# Side-chain swaps in a minibinder against a succinyltransferase

The target was the dihydrolipoyllysine-residue succinyltransferase component of the 2-oxoglutarate dehydrogenase complex from unclassified Lentisphaerota, possibly a single domain of it.

Target sequence: MTPITIPQLDANVVDVTVTRWHKRPGDTVKAGEGLAELTTDKAVYELEAPADGTLLAVYAAEKSVVPTGFTVGVIGQPGEVDTDSAAVNEAQTAAYRGAAEPATPADAEPARDRGTRIRATPRARRLALEKGLDLARIQAETGAAVIDETVLAPYLGETR

Starting binder: SLYSVEAFNPASNEGYLYVKKKDTKKAREMIEYLEQITREAKDASELMLAYMKQNIEWMKEDLQ

Computed backbone of the complex, before any changes:
């Protein structure tokens, strides 16, 4: 198996945003093929496949910020299972935090705050307040990146 | 917890194999398990939750 790691793109670059994935798990890839678009504060880069094979796993979502050296995916043969990347990524994240504050978008820390920074439309927030709905619980149950009226609809007939 | 973050990556790899084989029943069972992990994983960072949800969405799309 070949890990796909964020390389040193520039001497002063310590993290990148994964802007878009061009491939998904299960896709066949060739060495040098573009896998994802990476964005820094200075430039846009293409993340290229380090080897031929199958993209087995992706460990960084689109729009997430990850440090250099982070393993964002694995290339290998169908049926191989990656058991090592979680520990590598934990170590890379801890080293990044220990050396500097992580480059954290506004919504990167809500999990540590028990979801106090819930993303919702103004109409959804008002409706949830009116009906006494717990947006943090609803976000956890639905997995919505942004709660809107559509996300709230199943809950609107219930009150405490 | 039975549904720790460490369980996600191996299960996700297996789920994509079922999707690739077009084994819809096993793929859906794996998606259900993966969704439970995202709901129960109290030790998951926001970064981890994001990729977990992305992978689940991709599996669902690739099934149909």

All structures and binding outcomes below were computed predictions, not measurements.

## 1. Q54I/E61Y

Upon the Q54I/E61Y swaps, the complex was predicted to form far less readily than with the parent, the starting binder. In the parent's helix 3, Q54 lay against target A61 and hydrogen-bonded to the backbone of target E62, while E61 formed a salt bridge with target R24. Isoleucine cannot make that side-chain hydrogen bond, and tyrosine lacks the charge. The mutant could not be placed reliably, so either loss may have mattered.

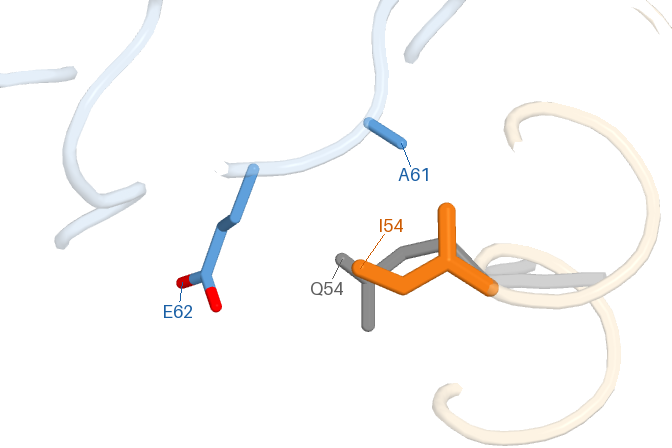
Q54I overlaid on the parent's pose near target A61 and E62, with the old side chain gray, the new one orange and target residues blue. Throughout, dashed lines are the polar contacts of just the one model drawn; the text follows the consensus of the predictions, so the two can differ.

## 2. Y16Q/Q54E

According to the prediction, Y16Q/Q54E bound far worse than the parent, and its position on the target was uncertain. Y16, in helix 1, had rested its ring on target P25. Glutamate at binder position 54 kept glutamine's shape but lacked its hydrogen-bond donor and probably brought negative charge near target E62.

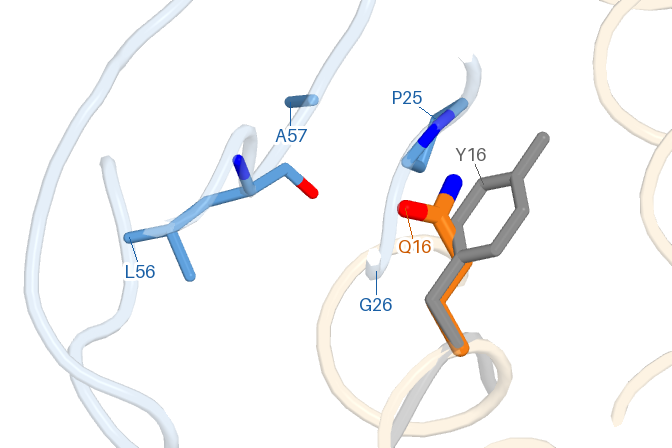
Y16Q overlaid on the parent's pose near target P25, G26, L56 and A57.

## 3. Y51H/E61F

The binder bearing Y51H/E61F was predicted to underperform the parent. In a shifted pose, the histidine in helix 3 kept tyrosine's contacts with target Y59 and A60 and added a hydrogen bond to the target's V58 backbone. The phenylalanine only grazed target R24, so the lost salt bridge may have outweighed the new bond.

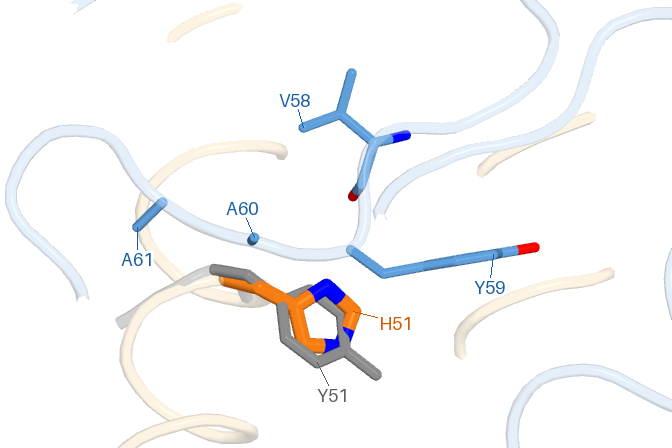
Y51H beside target V58, Y59, A60 and A61.

## 4. K53S

Upon the K53S swap, the modelled complex formed about as readily as before. The pose moved, but neither side chain at this helix 3 position made lasting contact with the target. The parent was kept.

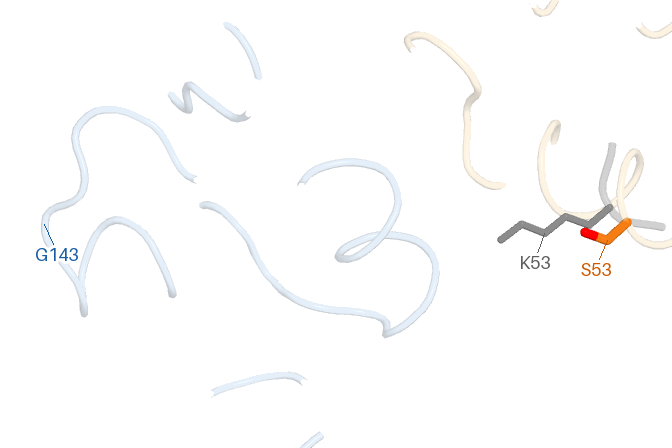
K53S shown with target G143.

## 5. E46Y/A50Y

The prediction had E46Y/A50Y binding much like the parent, which was retained. Both sites lay in helix 3, and the pose shifted. Position 46 had no stable contact before or after, while the binder's new Y50 brushed target S64 as well as the A61 that alanine had skimmed. The added rings found little to grip.

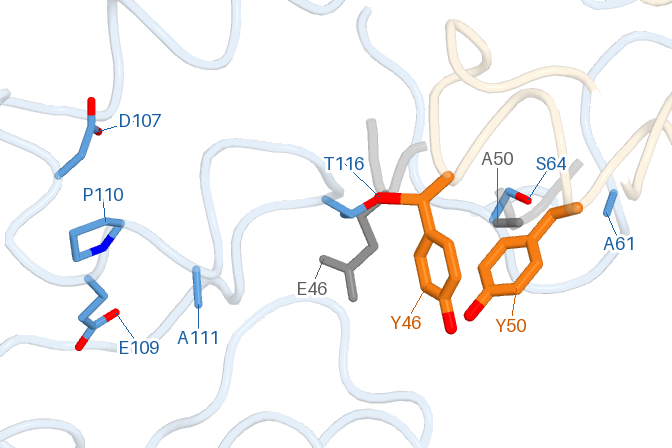
E46Y/A50Y with target A61, S64, D107, E109, P110, A111 and T116.

## 6. K20S/E46I

The binder bearing K20S/E46I performed about like the parent in the prediction and was set aside. The pose changed, serine gave up the faint contact between helix 1 and target G26, and isoleucine engaged the target no more than glutamate had.

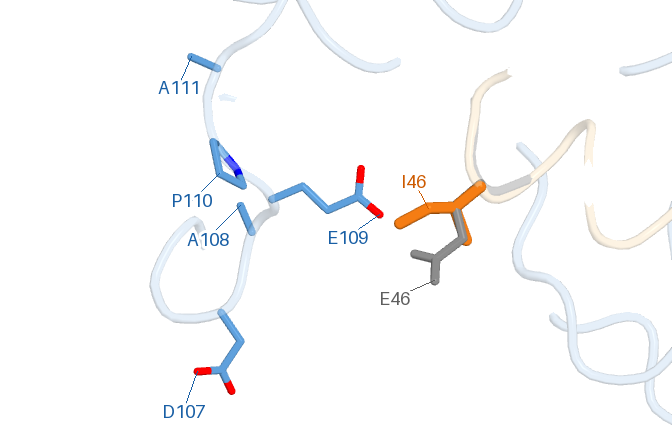
E46I with target residues D107 through A111.

## 7. P10A

Upon the P10A swap, the complex was predicted to form more readily, and this mutant became the parent. Both residues only grazed target V81, so contacts did not explain the gain. Proline lacks the backbone NH used in helical hydrogen bonding, and removing it may have steadied helix 1 and allowed the accompanying shift in pose.

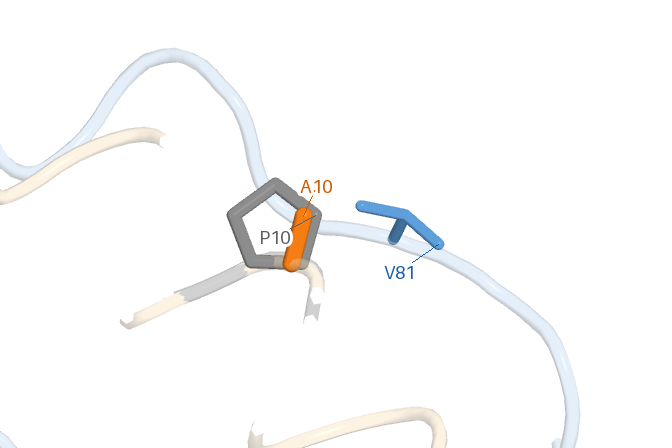
P10A near target V81, with the old binder overlaid on the new pose.

## 8. Q54D/D62A

According to the prediction, Q54D/D62A bound worse than the parent. Binder D54 kept the contact with target A61 and the backbone hydrogen bond to target E62, but sat close to the latter's like charge. Alanine removed the salt bridge from binder D62, in helix 3, to target R24. The shifted pose gave binder V5, E6 and N9 new interactions, which apparently did not offset these electrostatic costs.

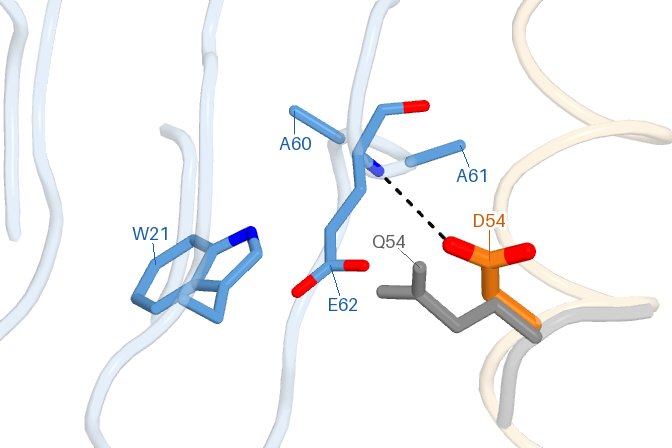
Q54D beside target W21, A60, A61 and E62.

## 9. S4I/E61R

The binder bearing S4I/E61R was expected to underperform the parent. Its loop position 4 had no regular target contact with either residue. Arginine at position 61 reversed the charge facing target R24, and that salt bridge disappeared as the pose shifted. This seemed the likelier cause, although contacts near the binder's N terminus also rearranged.

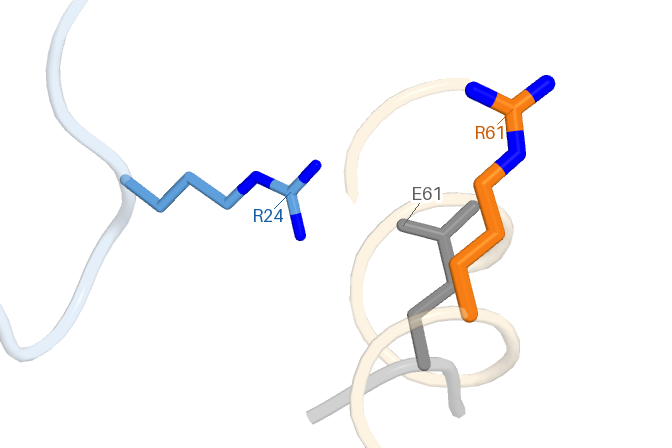
E61R and target R24.

## 10. E29I/A50L

Upon the E29I/A50L swaps, the computed complex formed more readily, and both were carried forward. Position 29, in helix 2, stayed clear of the target, while leucine extended the light contact at position 50 from target A61 to S64. Tyrosine had reached the same residues without evident benefit in mutant 5, so these contacts left the gain unexplained.

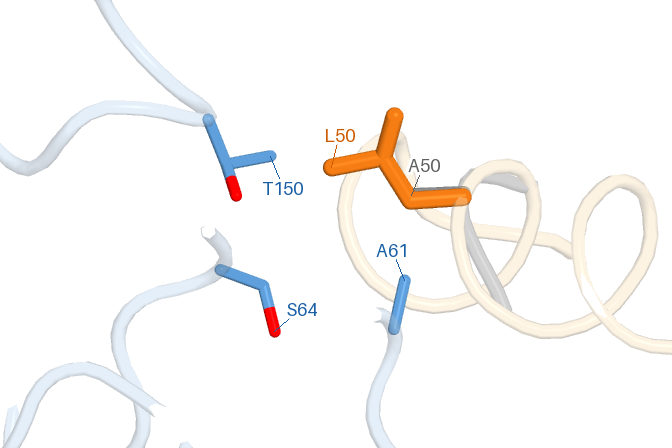
A50L near target A61, S64 and T150, with the old binder overlaid on the new pose.

## 11. S12A/L47Q

According to the prediction, S12A/L47Q bound better than the parent, which it replaced. In helix 3, L47 had leaned on target V66 and F70. Glutamine kept the F70 contact and traded the other for a hydrogen bond to the target's Y59 backbone, suggesting that this site rewarded a polar tip. Position 12 made no persistent target contact, though alanine may have helped by stabilizing helix 1.

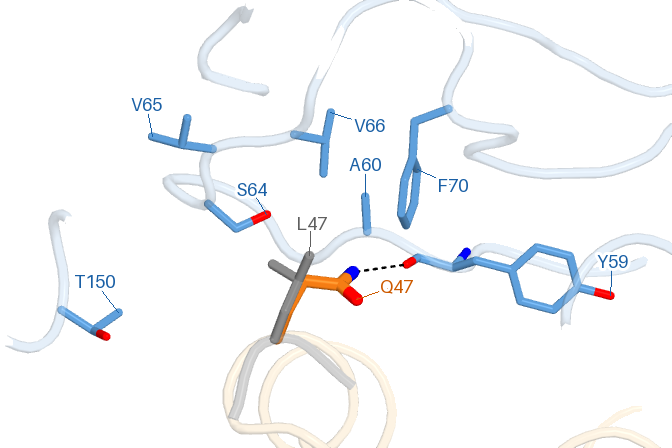
L47Q among target Y59, A60, S64, V65, V66, F70 and T150.

## 12. E46D/Q54E

The binder bearing E46D/Q54E was predicted to fall far below the parent and had no dependable docked position. In this parent, E46 rested on target T150, and Q54 hydrogen-bonded to both the backbone and side chain of target E62. Aspartate shortened the first residue, while glutamate again replaced an amide with an acid likely to repel its partner.

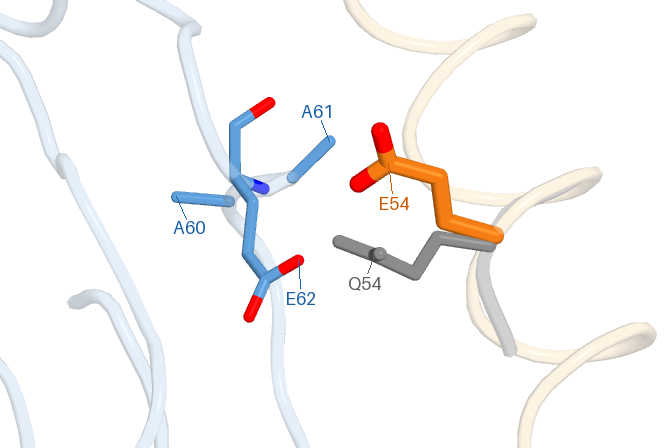
Q54E overlaid on the parent's pose near target A60, A61 and E62.

## 13. L17M/Y51N

Upon the L17M/Y51N swaps, the complex was predicted to form much less readily. In helix 1, leucine's contact with target P78 gave way to a glancing one with target G79. Asparagine still met target Y59 and A60 and gained hydrogen bonds to the target backbone at V58 and A60, but lost target A61. As with histidine, extra hydrogen bonding at binder position 51 did not rescue the mutant.

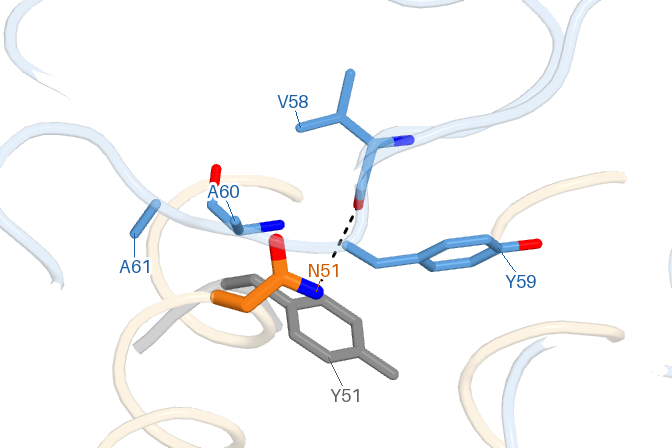
Y51N beside target V58, Y59, A60 and A61.

## 14. E46G/Q54N

The prediction had E46G/Q54N binding far worse than the parent. Glycine lost target T150 and may have weakened helix 3. Asparagine, one methylene shorter than glutamine, still touched target A61 but no longer bonded to target E62. The pose shifted, adding some contacts elsewhere but breaking the hydrogen bond from binder Q47.

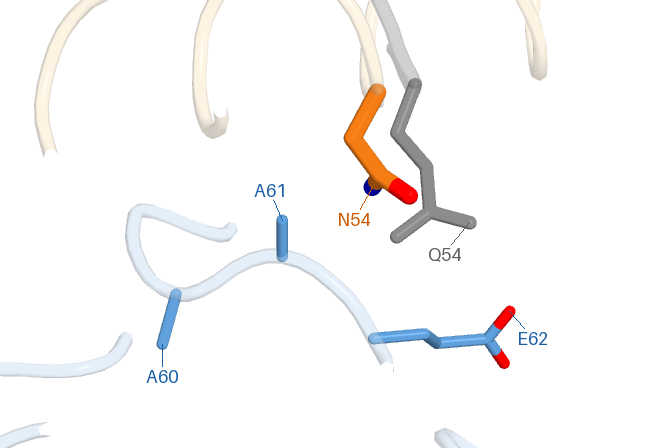
Q54N beside target A60, A61 and E62.

## 15. Q54I/W58F

The binder bearing Q54I/W58F greatly underperformed the parent in the prediction, with no trustworthy placement. W58, in helix 3, had spanned target W21, R24, P25 and V58, a patch that a smaller ring would probably cover less well. Q54I had already appeared in a poorly placed mutant, however, so the cost of W58F remained unknown.

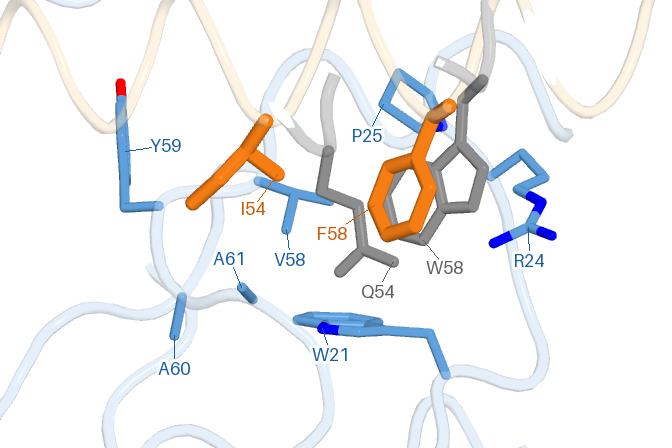
Q54I/W58F with target W21, R24, P25 and V58 through A61.

## 16. Q47I/Y51R

Upon the Q47I/Y51R swaps, the modelled complex formed far less readily. Isoleucine touched target V66 but gave up both target F70 and the hydrogen bond to the target's Y59 backbone. Arginine reached the same target residues as tyrosine, although a flexible, charged chain may have fitted them less well than a flat ring.

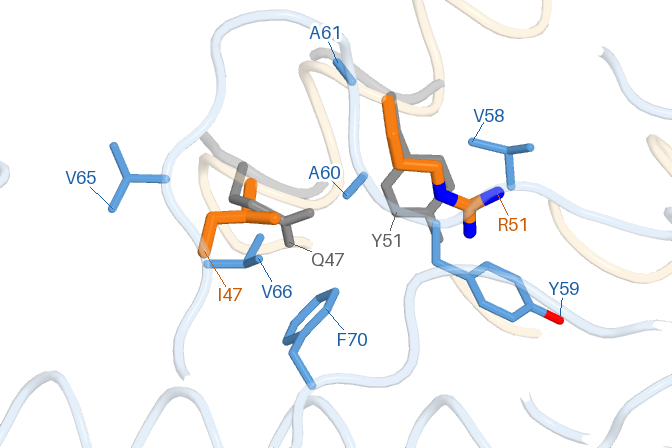
Q47I/Y51R with target V58 through A61, V65, V66 and F70.

## 17. E46F/Y51F

According to the prediction, E46F/Y51F bound much worse than the parent. Binder F46 kept the contact with target T150. Binder F51, lacking only tyrosine's hydroxyl, held target Y59 and A60 but lost A61. The unchanged binder Q47 also lost its hydrogen bond, suggesting that the swaps disturbed their neighbor on the helix.

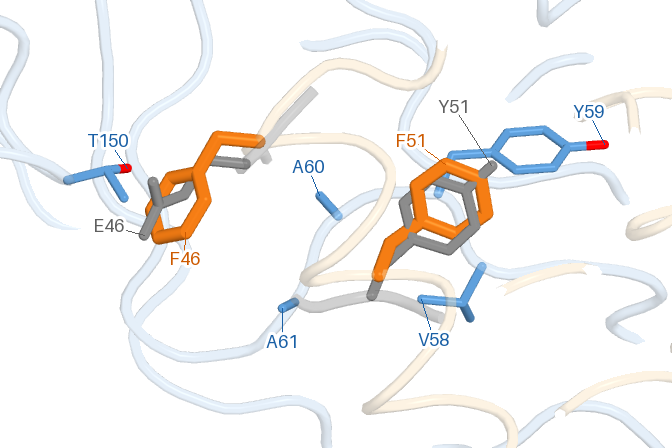
E46F/Y51F with target V58 through A61 and T150.

## 18. Q47Y

The binder bearing Q47Y was predicted to perform far below the parent. Tyrosine still touched target F70, but the hydrogen bond to the target's Y59 backbone was gone. As a lone swap, it tied the loss to position 47, probably through the missing bond, the ring's bulk or both.

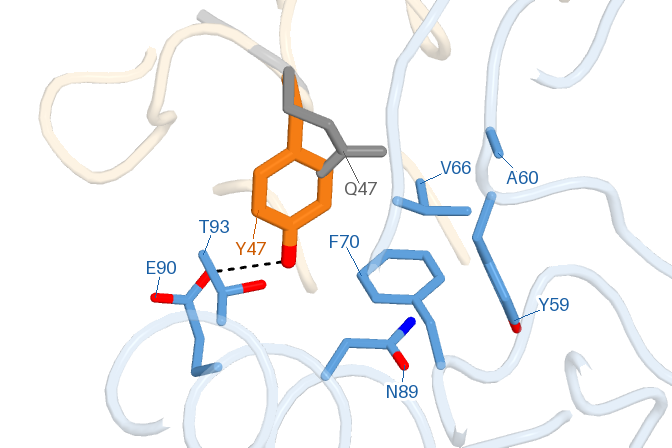
Q47Y among target Y59, A60, V66, F70, N89, E90 and T93.

## What the predictions favored

The best design was mutant 11, which carried P10A/S12A/E29I/L47Q/A50L. It was predicted to bind far better than the starting binder, with a confidently modelled interface.

Final binder: SLYSVEAFNAAANEGYLYVKKKDTKKARIMIEYLEQITREAKDASEQMLLYMKQNIEWMKEDLQ

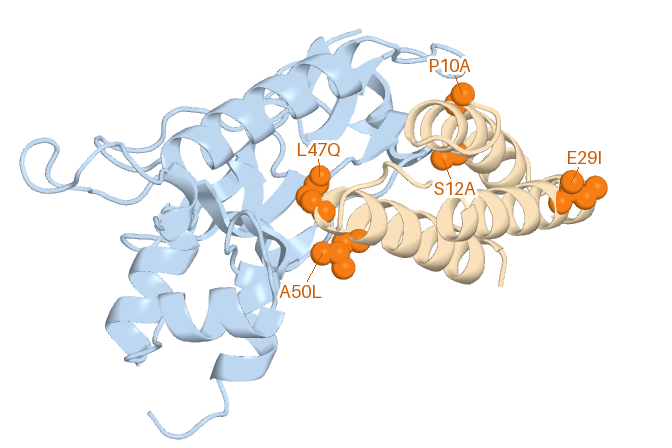
The final complex, with the target pale blue, the binder pale orange and side chains that differ from the start as orange spheres.

Helix 3 carried most of the interface. The predictions favored glutamine at binder positions 47 and 54, reaching the target's Y59 backbone and E62 respectively, with tyrosine at 51 lying along target Y59 to A61. Binder W58 covered target W21, R24, P25 and V58, N55 bonded to the target's V58 backbone, and acids at binder positions 61 and 62 paired with target R24. Helix 1 added contacts, including Y16 on target P25 and L17 on target P78, and did better with alanine than proline at position 10.

The predictions disfavored tyrosine at binder position 47 most directly. Because the other losses came from paired swaps, the remaining cautions were less certain: avoid acidic, shorter or nonpolar residues at 54, replacements for Y51 or W58, and removal of either acid facing target R24.